# Shaping a minibinder to the helical face of an ESAT-6-like protein

The site on this bacterial ESAT-6-like protein poses a problem of mixed chemistry. Its helices display a long strip of hydrophobic side chains, bordered by acidic and basic ones. A binder has to cover the oily surface while accommodating the charges beside it.

Target sequence: MASGQIRMTPDTMRTRAGEYRTESENVQGVIEKMDSLLETLLTEWEGSASEAYANKFNELRPSFVAAKELIDDIATALDKTAEAVEVTDNQIASQFSM

Starting minibinder, 94 residues: SKEIEKELKKFEKEVEKLEKKFEKIKKEAEKNPAFKKLIKLIEKQFAYTEEWVKFIKEAPEELAKEDLKALKELIKLLQILVDYLEEEVEEAKQ

Predicted structure:
Amino acid sequence: MASGQIRMTPDTMRTRAGEYRTESENVQGVIEKMDSLLETLLTEWEGSASEAYANKFNELRPSFVAAKELIDDIATALDKTAEAVEVTDNQIASQFSM
Amino acid sequence: SKEIEKELKKFEKEVEKLEKKFEKIKKEAEKNPAFKKLIKLIEKQFAYTEEWVKFIKEAPEELAKEDLKALKELIKLLQILVDYLEEEVEEAKQ
């Protein structure tokens, strides 16, 4: 009757948290690559079209950040749950105050 | 180019498949108010993905290639969120 037993062990929780953090880093890399690409293409692309594209990307950029932050939060929650499950003996009962 | 159009159509089918999975999960998830925020976030991401696909279709080839790469990473993230919702919904049923 341990908490967090719904198809996940502490080891599985930590592995998934790692995978989520890796994907979060990949999304951060995407954001950085897009920022760099826009700077480069502004010199090659006709000014009005490149400006419109940059404005659209800047409008959409916060949705990338929000999704990335949510995944980071889920990964943190998984790590905390894994830690709580691993605390032995009577210490599991004392975790209810955290 | 024809290569980008082909890749984009393939990507759109993958997004559609993921969205169908989400819609099935959403029917059950909506019964629990605790999932409302996550449902809305996922819906918003699908809407932004759709807007970006339209934008890619009009972009110069070099930019379209990089945008498609970016969208593929976003879809991996969205798959994680949909799978997370599915697991939480199943957990709540038990």

All structures and binding outcomes here are computed rather than measured. Each step mutates the best design so far, called the parent, and is compared with it. Target residues are labelled as such, and all others belong to the binder.

## Helix 3 and the loop before it

The thing to know about p.Ile80Val is that it is predicted to weaken binding. Ile80, in helix 3, lies against target Tyr20, Glu23 and Ile71. Valine, one carbon shorter, reaches only the tyrosine, and Lys76 also loses contact with target Glu23. Isoleucine's reach appears to matter, and the parent keeps it.

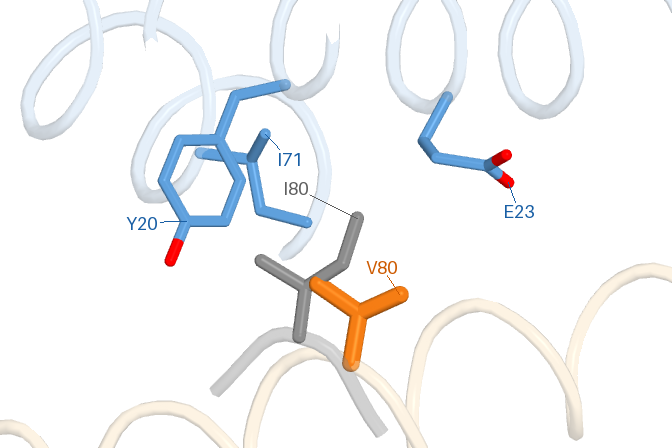
Position 80 in p.Ile80Val beside target Tyr20, Glu23 and Ile71, with the old side chain gray, the new one orange and target residues blue. Here and below, any dashes link polar atoms that lie close in one sampled model; the description keeps to bonds found in a majority of the models.

Next is p.Pro60Val, with predicted affinity maintained. The loop proline rests on target Trp45, whereas valine finds no lasting partner. Gains along helix 2 may compensate: Gln45 meets target Ala67, and Glu51 and Phe55 replace Tyr48 on target Leu60. The parent stays.

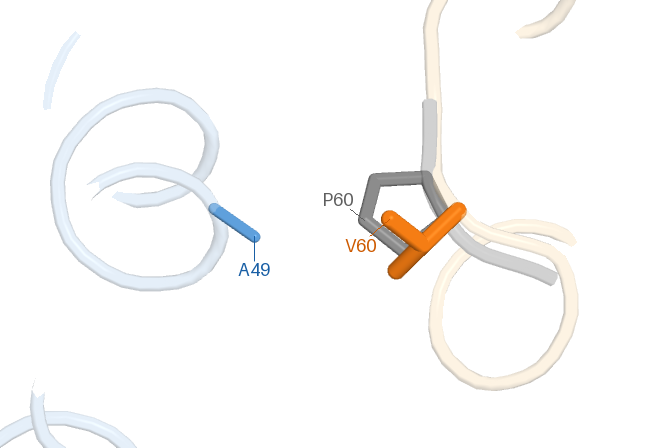
The p.Pro60Val site near target Ala49, with the old binder laid onto the new pose.

The p.Ala70Phe variant's predicted affinity falls sharply. Ala70 sits against target Met34, and with phenylalanine the model cannot place the binder reliably. The helices probably approach too closely here to admit a ring, so alanine remains.

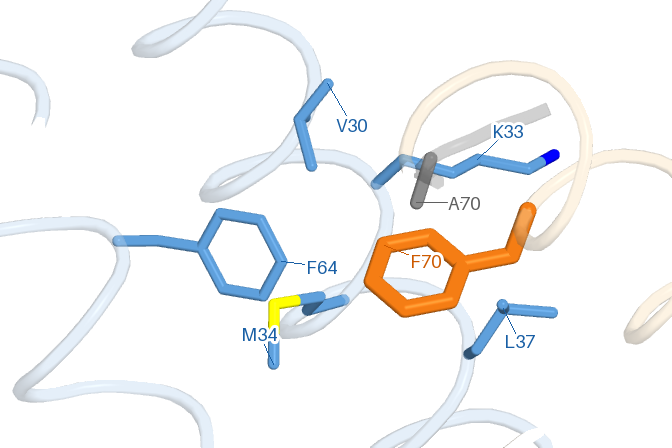
The p.Ala70Phe site among target Val30, Lys33, Met34, Leu37 and Phe64.

The computed outcome for p.Lys76Glu, relative to the parent, is a loss. Lys76 lies along target Glu23, while the variant has no dependable pose. Repulsion is a plausible cause, since the mutation adds an acid where Glu73 already sits near that target glutamate. Lysine is kept.

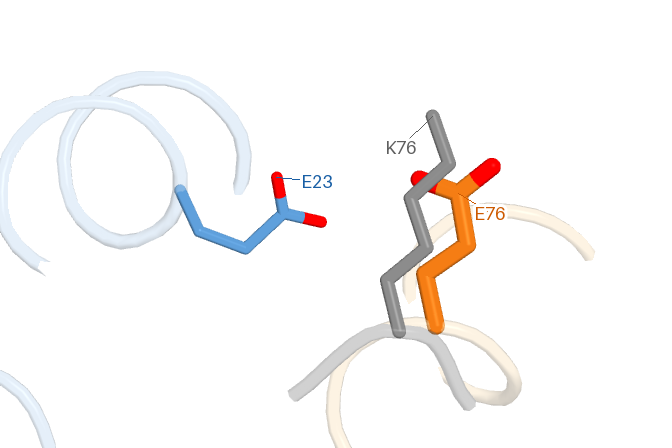
The p.Lys76Glu site beside target Glu23.

## Facing target Tyr53 and Val30

If p.Phe55Leu + p.Asp67Asn is introduced, binding is expected to stay about the same. Leucine, in helix 2, preserves phenylalanine's packing on target Tyr53 and adds target Lys56. Asparagine, in helix 3, hydrogen-bonds to and touches that tyrosine just as aspartate does. Both roles survive, but the pair is not adopted.

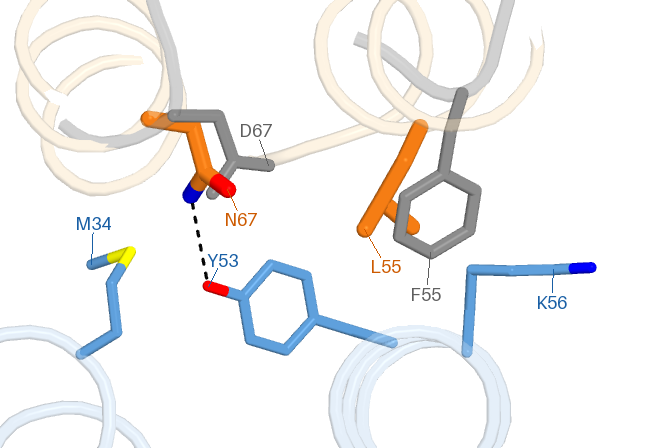
The p.Phe55Leu + p.Asp67Asn sites with target Met34, Tyr53 and Lys56.

The predicted affinity conferred by p.Phe55Gln trails far behind the parent's. Phenylalanine covers target Tyr53, but glutamine leaves the binder's placement uncertain. Together with the tolerated leucine variant, this suggests a need for a hydrophobic side chain, though not necessarily an aromatic one. Phe55 stays.

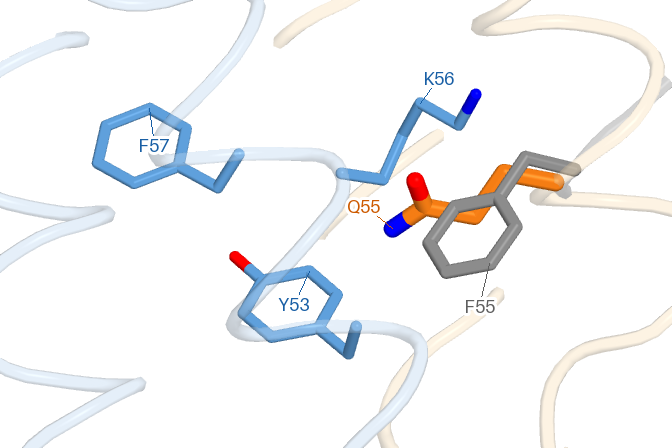
The p.Phe55Gln site with target Tyr53, Lys56 and Phe57.

The thing to know about p.Glu73Asp is that it greatly weakens the modelled interaction. Glu73 packs against target Val30 despite the nearby like charge of target Glu23. Aspartate gives no trustworthy pose, perhaps because it keeps the charge while offering less hydrocarbon and favoring helices less. The parent is unchanged.

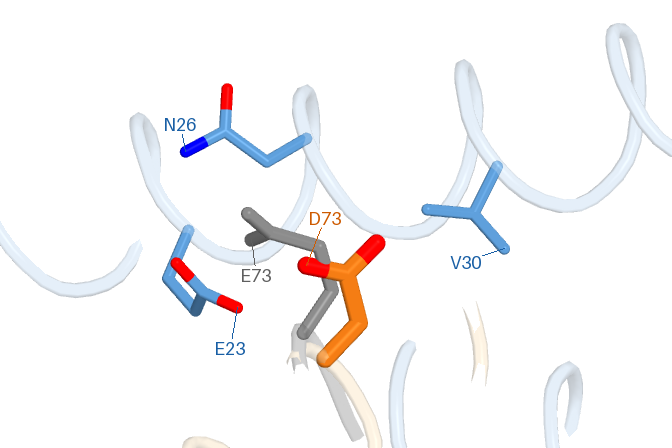
The p.Glu73Asp variant laid onto the earlier pose, beside target Glu23, Asn26 and Val30.

## Facing target Leu60 and Leu70

With p.Leu38Ile, predicted affinity holds level. Leu38, in helix 2, only grazes target Leu70, and isoleucine sits more firmly against it. That extra packing seems to count for little, and the mutation is left behind.

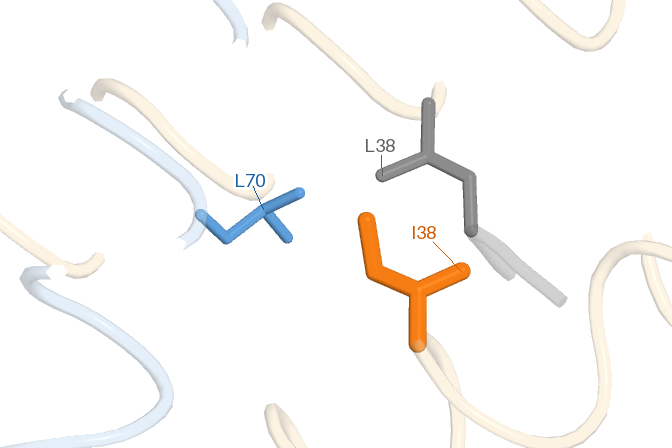
The p.Leu38Ile site beside target Leu70.

The p.Leu41Arg variant's predicted affinity rises greatly. Leu41 simply packs on target Leu70. Arginine keeps that contact and adds a salt bridge to target Asp73. Further along helix 2, Gln45 meets target Ala67, Glu51 meets target Leu60, and Trp52 hydrogen-bonds to target Ser63. A hydrocarbon stem with a positive tip appears well suited to this border between oily and acidic surface. The variant becomes the parent.

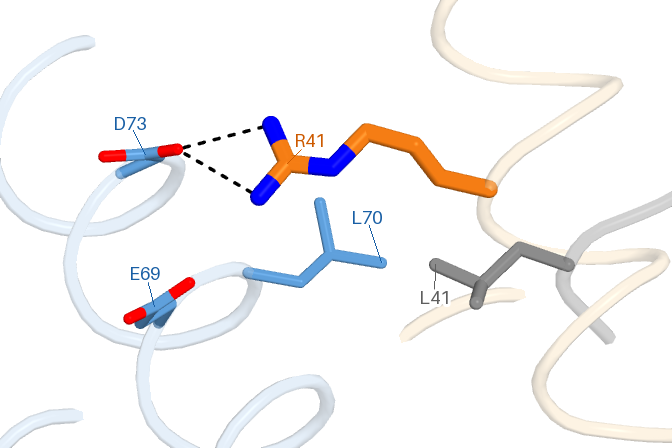
The p.Leu41Arg site with target Glu69, Leu70 and Asp73.

Against this new parent, the computed outcome for p.Glu51His is a wash. Histidine leans on target Leu60 as glutamate does, suggesting little dependence on the acid. Elsewhere, Pro60 leaves target Trp45 and Glu66 loses a salt bridge to target Lys33. Glu51 is retained.

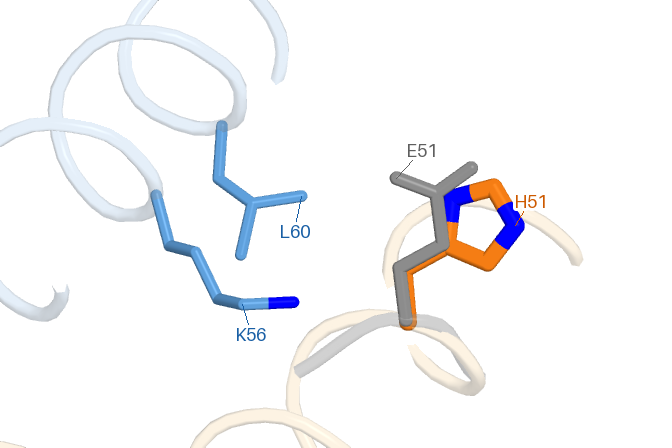
The p.Glu51His site with target Lys56 and Leu60.

If p.Leu81Lys is introduced, predicted binding changes little. Leu81, in helix 3, touches target Leu70. Lysine lays its chain across target Leu70 and Ile71 and hydrogen-bonds to the backbone of target Ala67. The same Pro60 and Glu66 contacts disappear as in the previous step, possibly offsetting these additions. The parent stands.

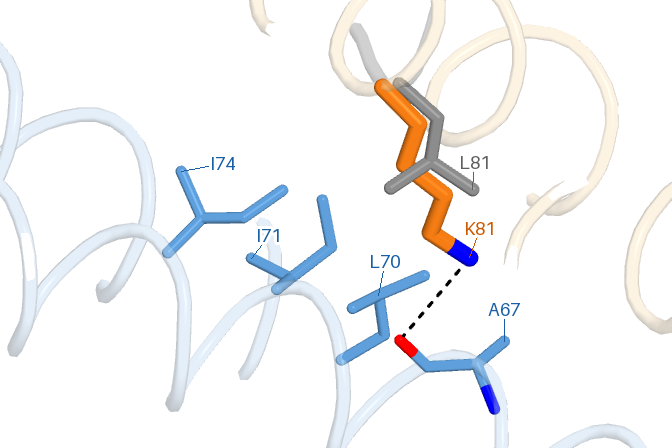
The p.Leu81Lys site with target Ala67, Leu70, Ile71 and Ile74.

## Along helix 3 to the C terminus

The predicted affinity conferred by p.Leu63Ile falls short of the parent's. Leucine spans target Leu41 and Tyr53, while isoleucine touches only the tyrosine. The two are isomers, so the position of the branch is the likely explanation. Leu63 stays.

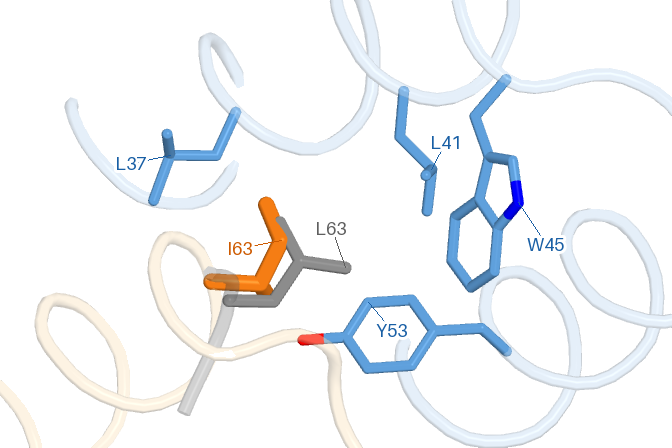
The p.Leu63Ile site with target Leu37, Leu41, Trp45 and Tyr53.

The thing to know about p.Gln94Glu is that it leaves the predicted interaction essentially alone. The terminal glutamine hydrogen-bonds to target Gln5, whereas glutamate merely brushes target Ser3 and Gly4. A bond between chain ends, which are often mobile, probably contributes little. The mutation is not carried forward.

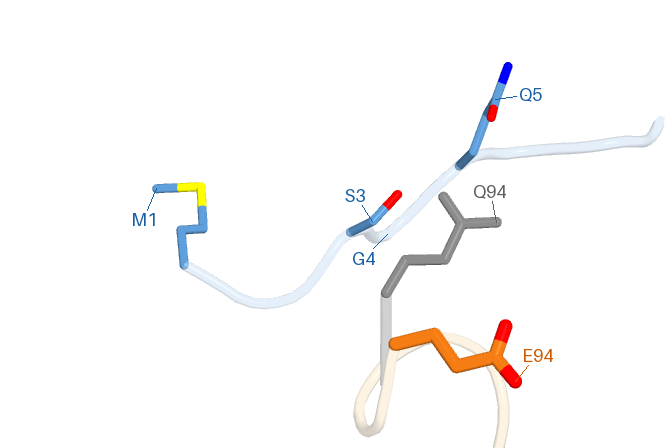
The p.Gln94Glu site with target Met1, Ser3, Gly4 and Gln5.

With p.Asp67Ser + p.Glu73Met, predicted affinity worsens. Serine gives up the hydrogen bond to target Tyr53 and only skims target Met34. Methionine removes the like charge near target Glu23 but shifts from target Val30 to target Asn26 and Val27. Phe55, Glu66 and Leu77 also shed contacts. The lost hydrogen bond is a reasonable suspect, although the two mutations cannot be judged separately. Neither is kept.

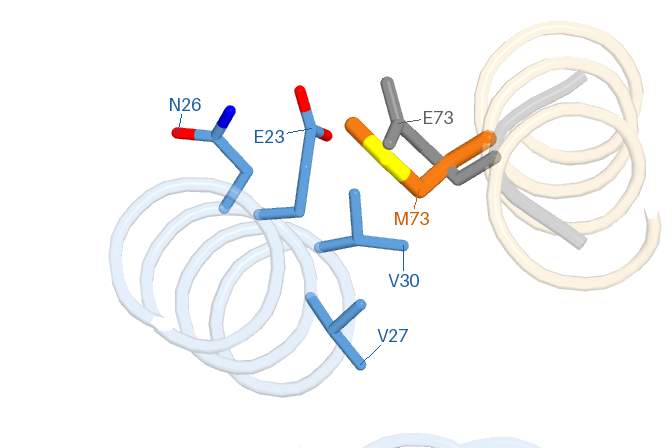
The p.Glu73Met site with target Glu23, Asn26, Val27 and Val30.

The p.Leu74Ala variant's predicted affinity decreases. Both side chains touch target Phe64, and Leu77 now does too. However, Arg41 loses its salt bridge, Glu51 leaves target Leu60, and Trp52 loses its hydrogen bond to target Ser63. Leucine's bulk may help seat helix 2, and the parent retains it.

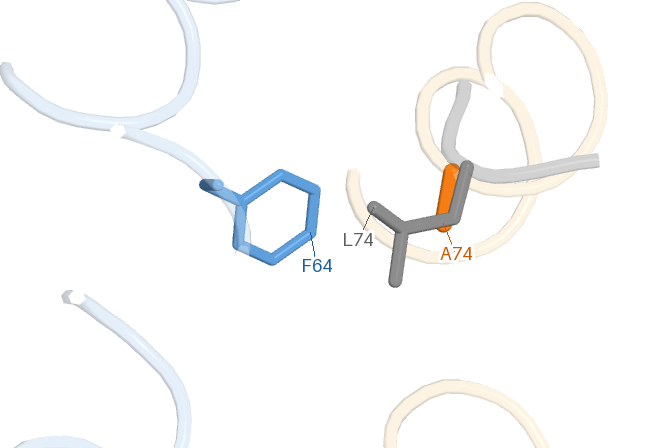
The p.Leu74Ala site beside target Phe64.

## Facing target Ala67, Leu70 and Trp45

The computed outcome for p.Leu77Val is a gain over the parent. Leucine touches target Glu23, Val27, Ala67 and Ile71, and valine keeps only Ala67 and Ile71. Tyr84 newly reaches target Leu78, while Glu66 loses its salt bridge to target Lys33. A smaller side chain may let helix 3 settle better, though the contacts alone do not establish this. The variant becomes the parent.

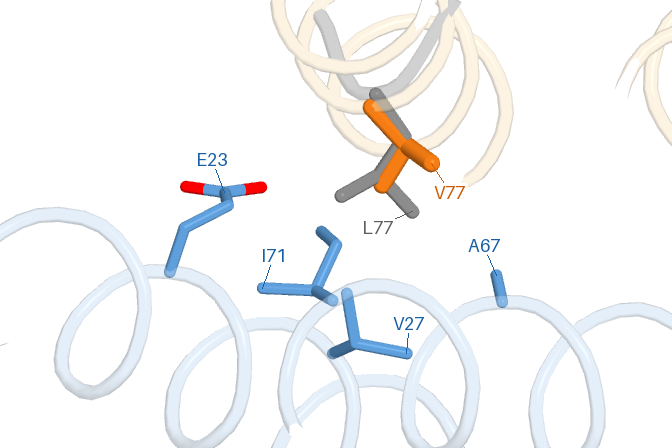
The p.Leu77Val site with target Glu23, Val27, Ala67 and Ile71.

If p.Leu81Ala + p.Glu91Ala is introduced, binding is expected to improve. Leu81 packs on target Leu70 and Glu91 on target Arg7, and the alanines scarcely reach either. Glu66 gains contact with target Lys33, but Glu51 loses a salt bridge to target Lys56, and Pro60 and Leu63 lose some packing. The contacts do not explain the gain, and neither mutation can be credited alone. Both join the parent.

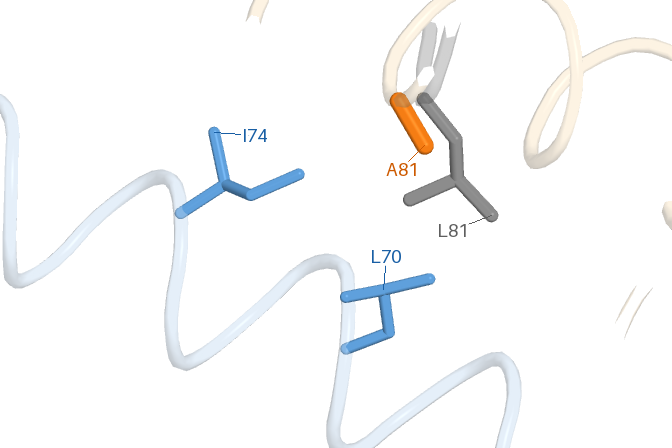
The p.Leu81Ala site with target Leu70 and Ile74.

The predicted affinity conferred by p.Glu62Tyr roughly equals the parent's. Near the start of helix 3, tyrosine rests on target Trp45 as glutamate does. Any benefit from pairing rings may be cancelled as Glu66 leaves target Lys33 and Ile80 leaves target Ile71. Glu62 remains.

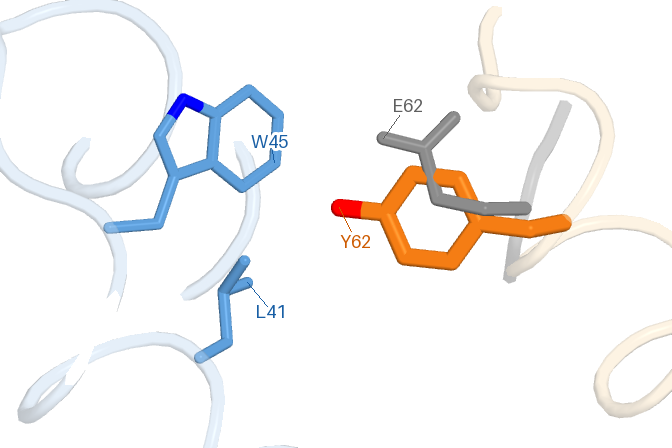
The p.Glu62Tyr site with target Leu41 and Trp45.

The thing to know about p.Arg41Trp is that it severely weakens predicted binding. Tryptophan keeps target Leu70 and adds target Ala66 and Ala67, but cannot form the salt bridge to target Asp73. Helix 2 contacts rearrange: Leu38 and Tyr48 gain packing, while Trp52 leaves target Met34 and Phe55 leaves target Phe57. Like the original leucine, tryptophan lacks the positive charge that this position appears to reward. Arginine stays.

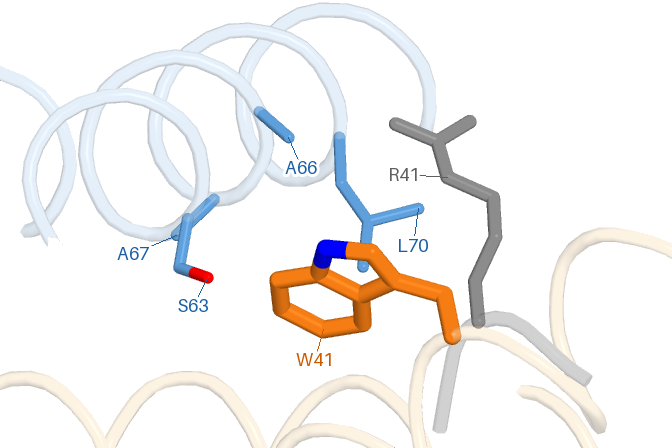
The p.Arg41Trp site with target Ser63, Ala66, Ala67 and Leu70, with the old binder laid onto the new pose.

## What the interface asks of a binder

The best design carries p.Leu41Arg + p.Leu77Val + p.Leu81Ala + p.Glu91Ala. Its interface is modelled with confidence, and its predicted binding is far better than the starting design's.

Final sequence: SKEIEKELKKFEKEVEKLEKKFEKIKKEAEKNPAFKKLIKRIEKQFAYTEEWVKFIKEAPEELAKEDLKALKELIKVLQIAVDYLEEEVEAAKQ

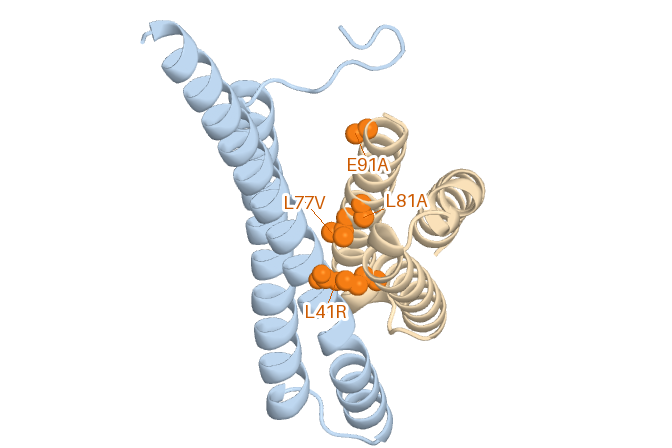
The final complex, with the target pale blue, the binder pale orange and side chains that differ from the start shown as orange spheres.

The predictions favor arginine at binder position 41, lying across target Leu70 and pairing with target Asp73. They favor hydrophobic coverage from Phe55 and Leu63 at target Tyr53, Leu74 at target Phe64, and Ile80 at target Tyr20 and Ile71. Trp52, never varied, sits among target Met34, Phe57, Leu60 and Phe64. Among polar residues, they support keeping Lys76 beside target Glu23, Glu73 against target Val30, and a hydrogen-bond partner for target Tyr53 at position 67.

Small side chains suit other places: alanine at 70, valine at 77, and alanines at 81 and 91, tested as a pair. The substitutions tried alone at 38, 51, 60, 62 and 94 make little predicted difference. The predictions argue against a bulky ring at 41 or 70, glutamine at 55, isoleucine at 63, an acid at 76, and shortening the side chains at 73, 74 or 80.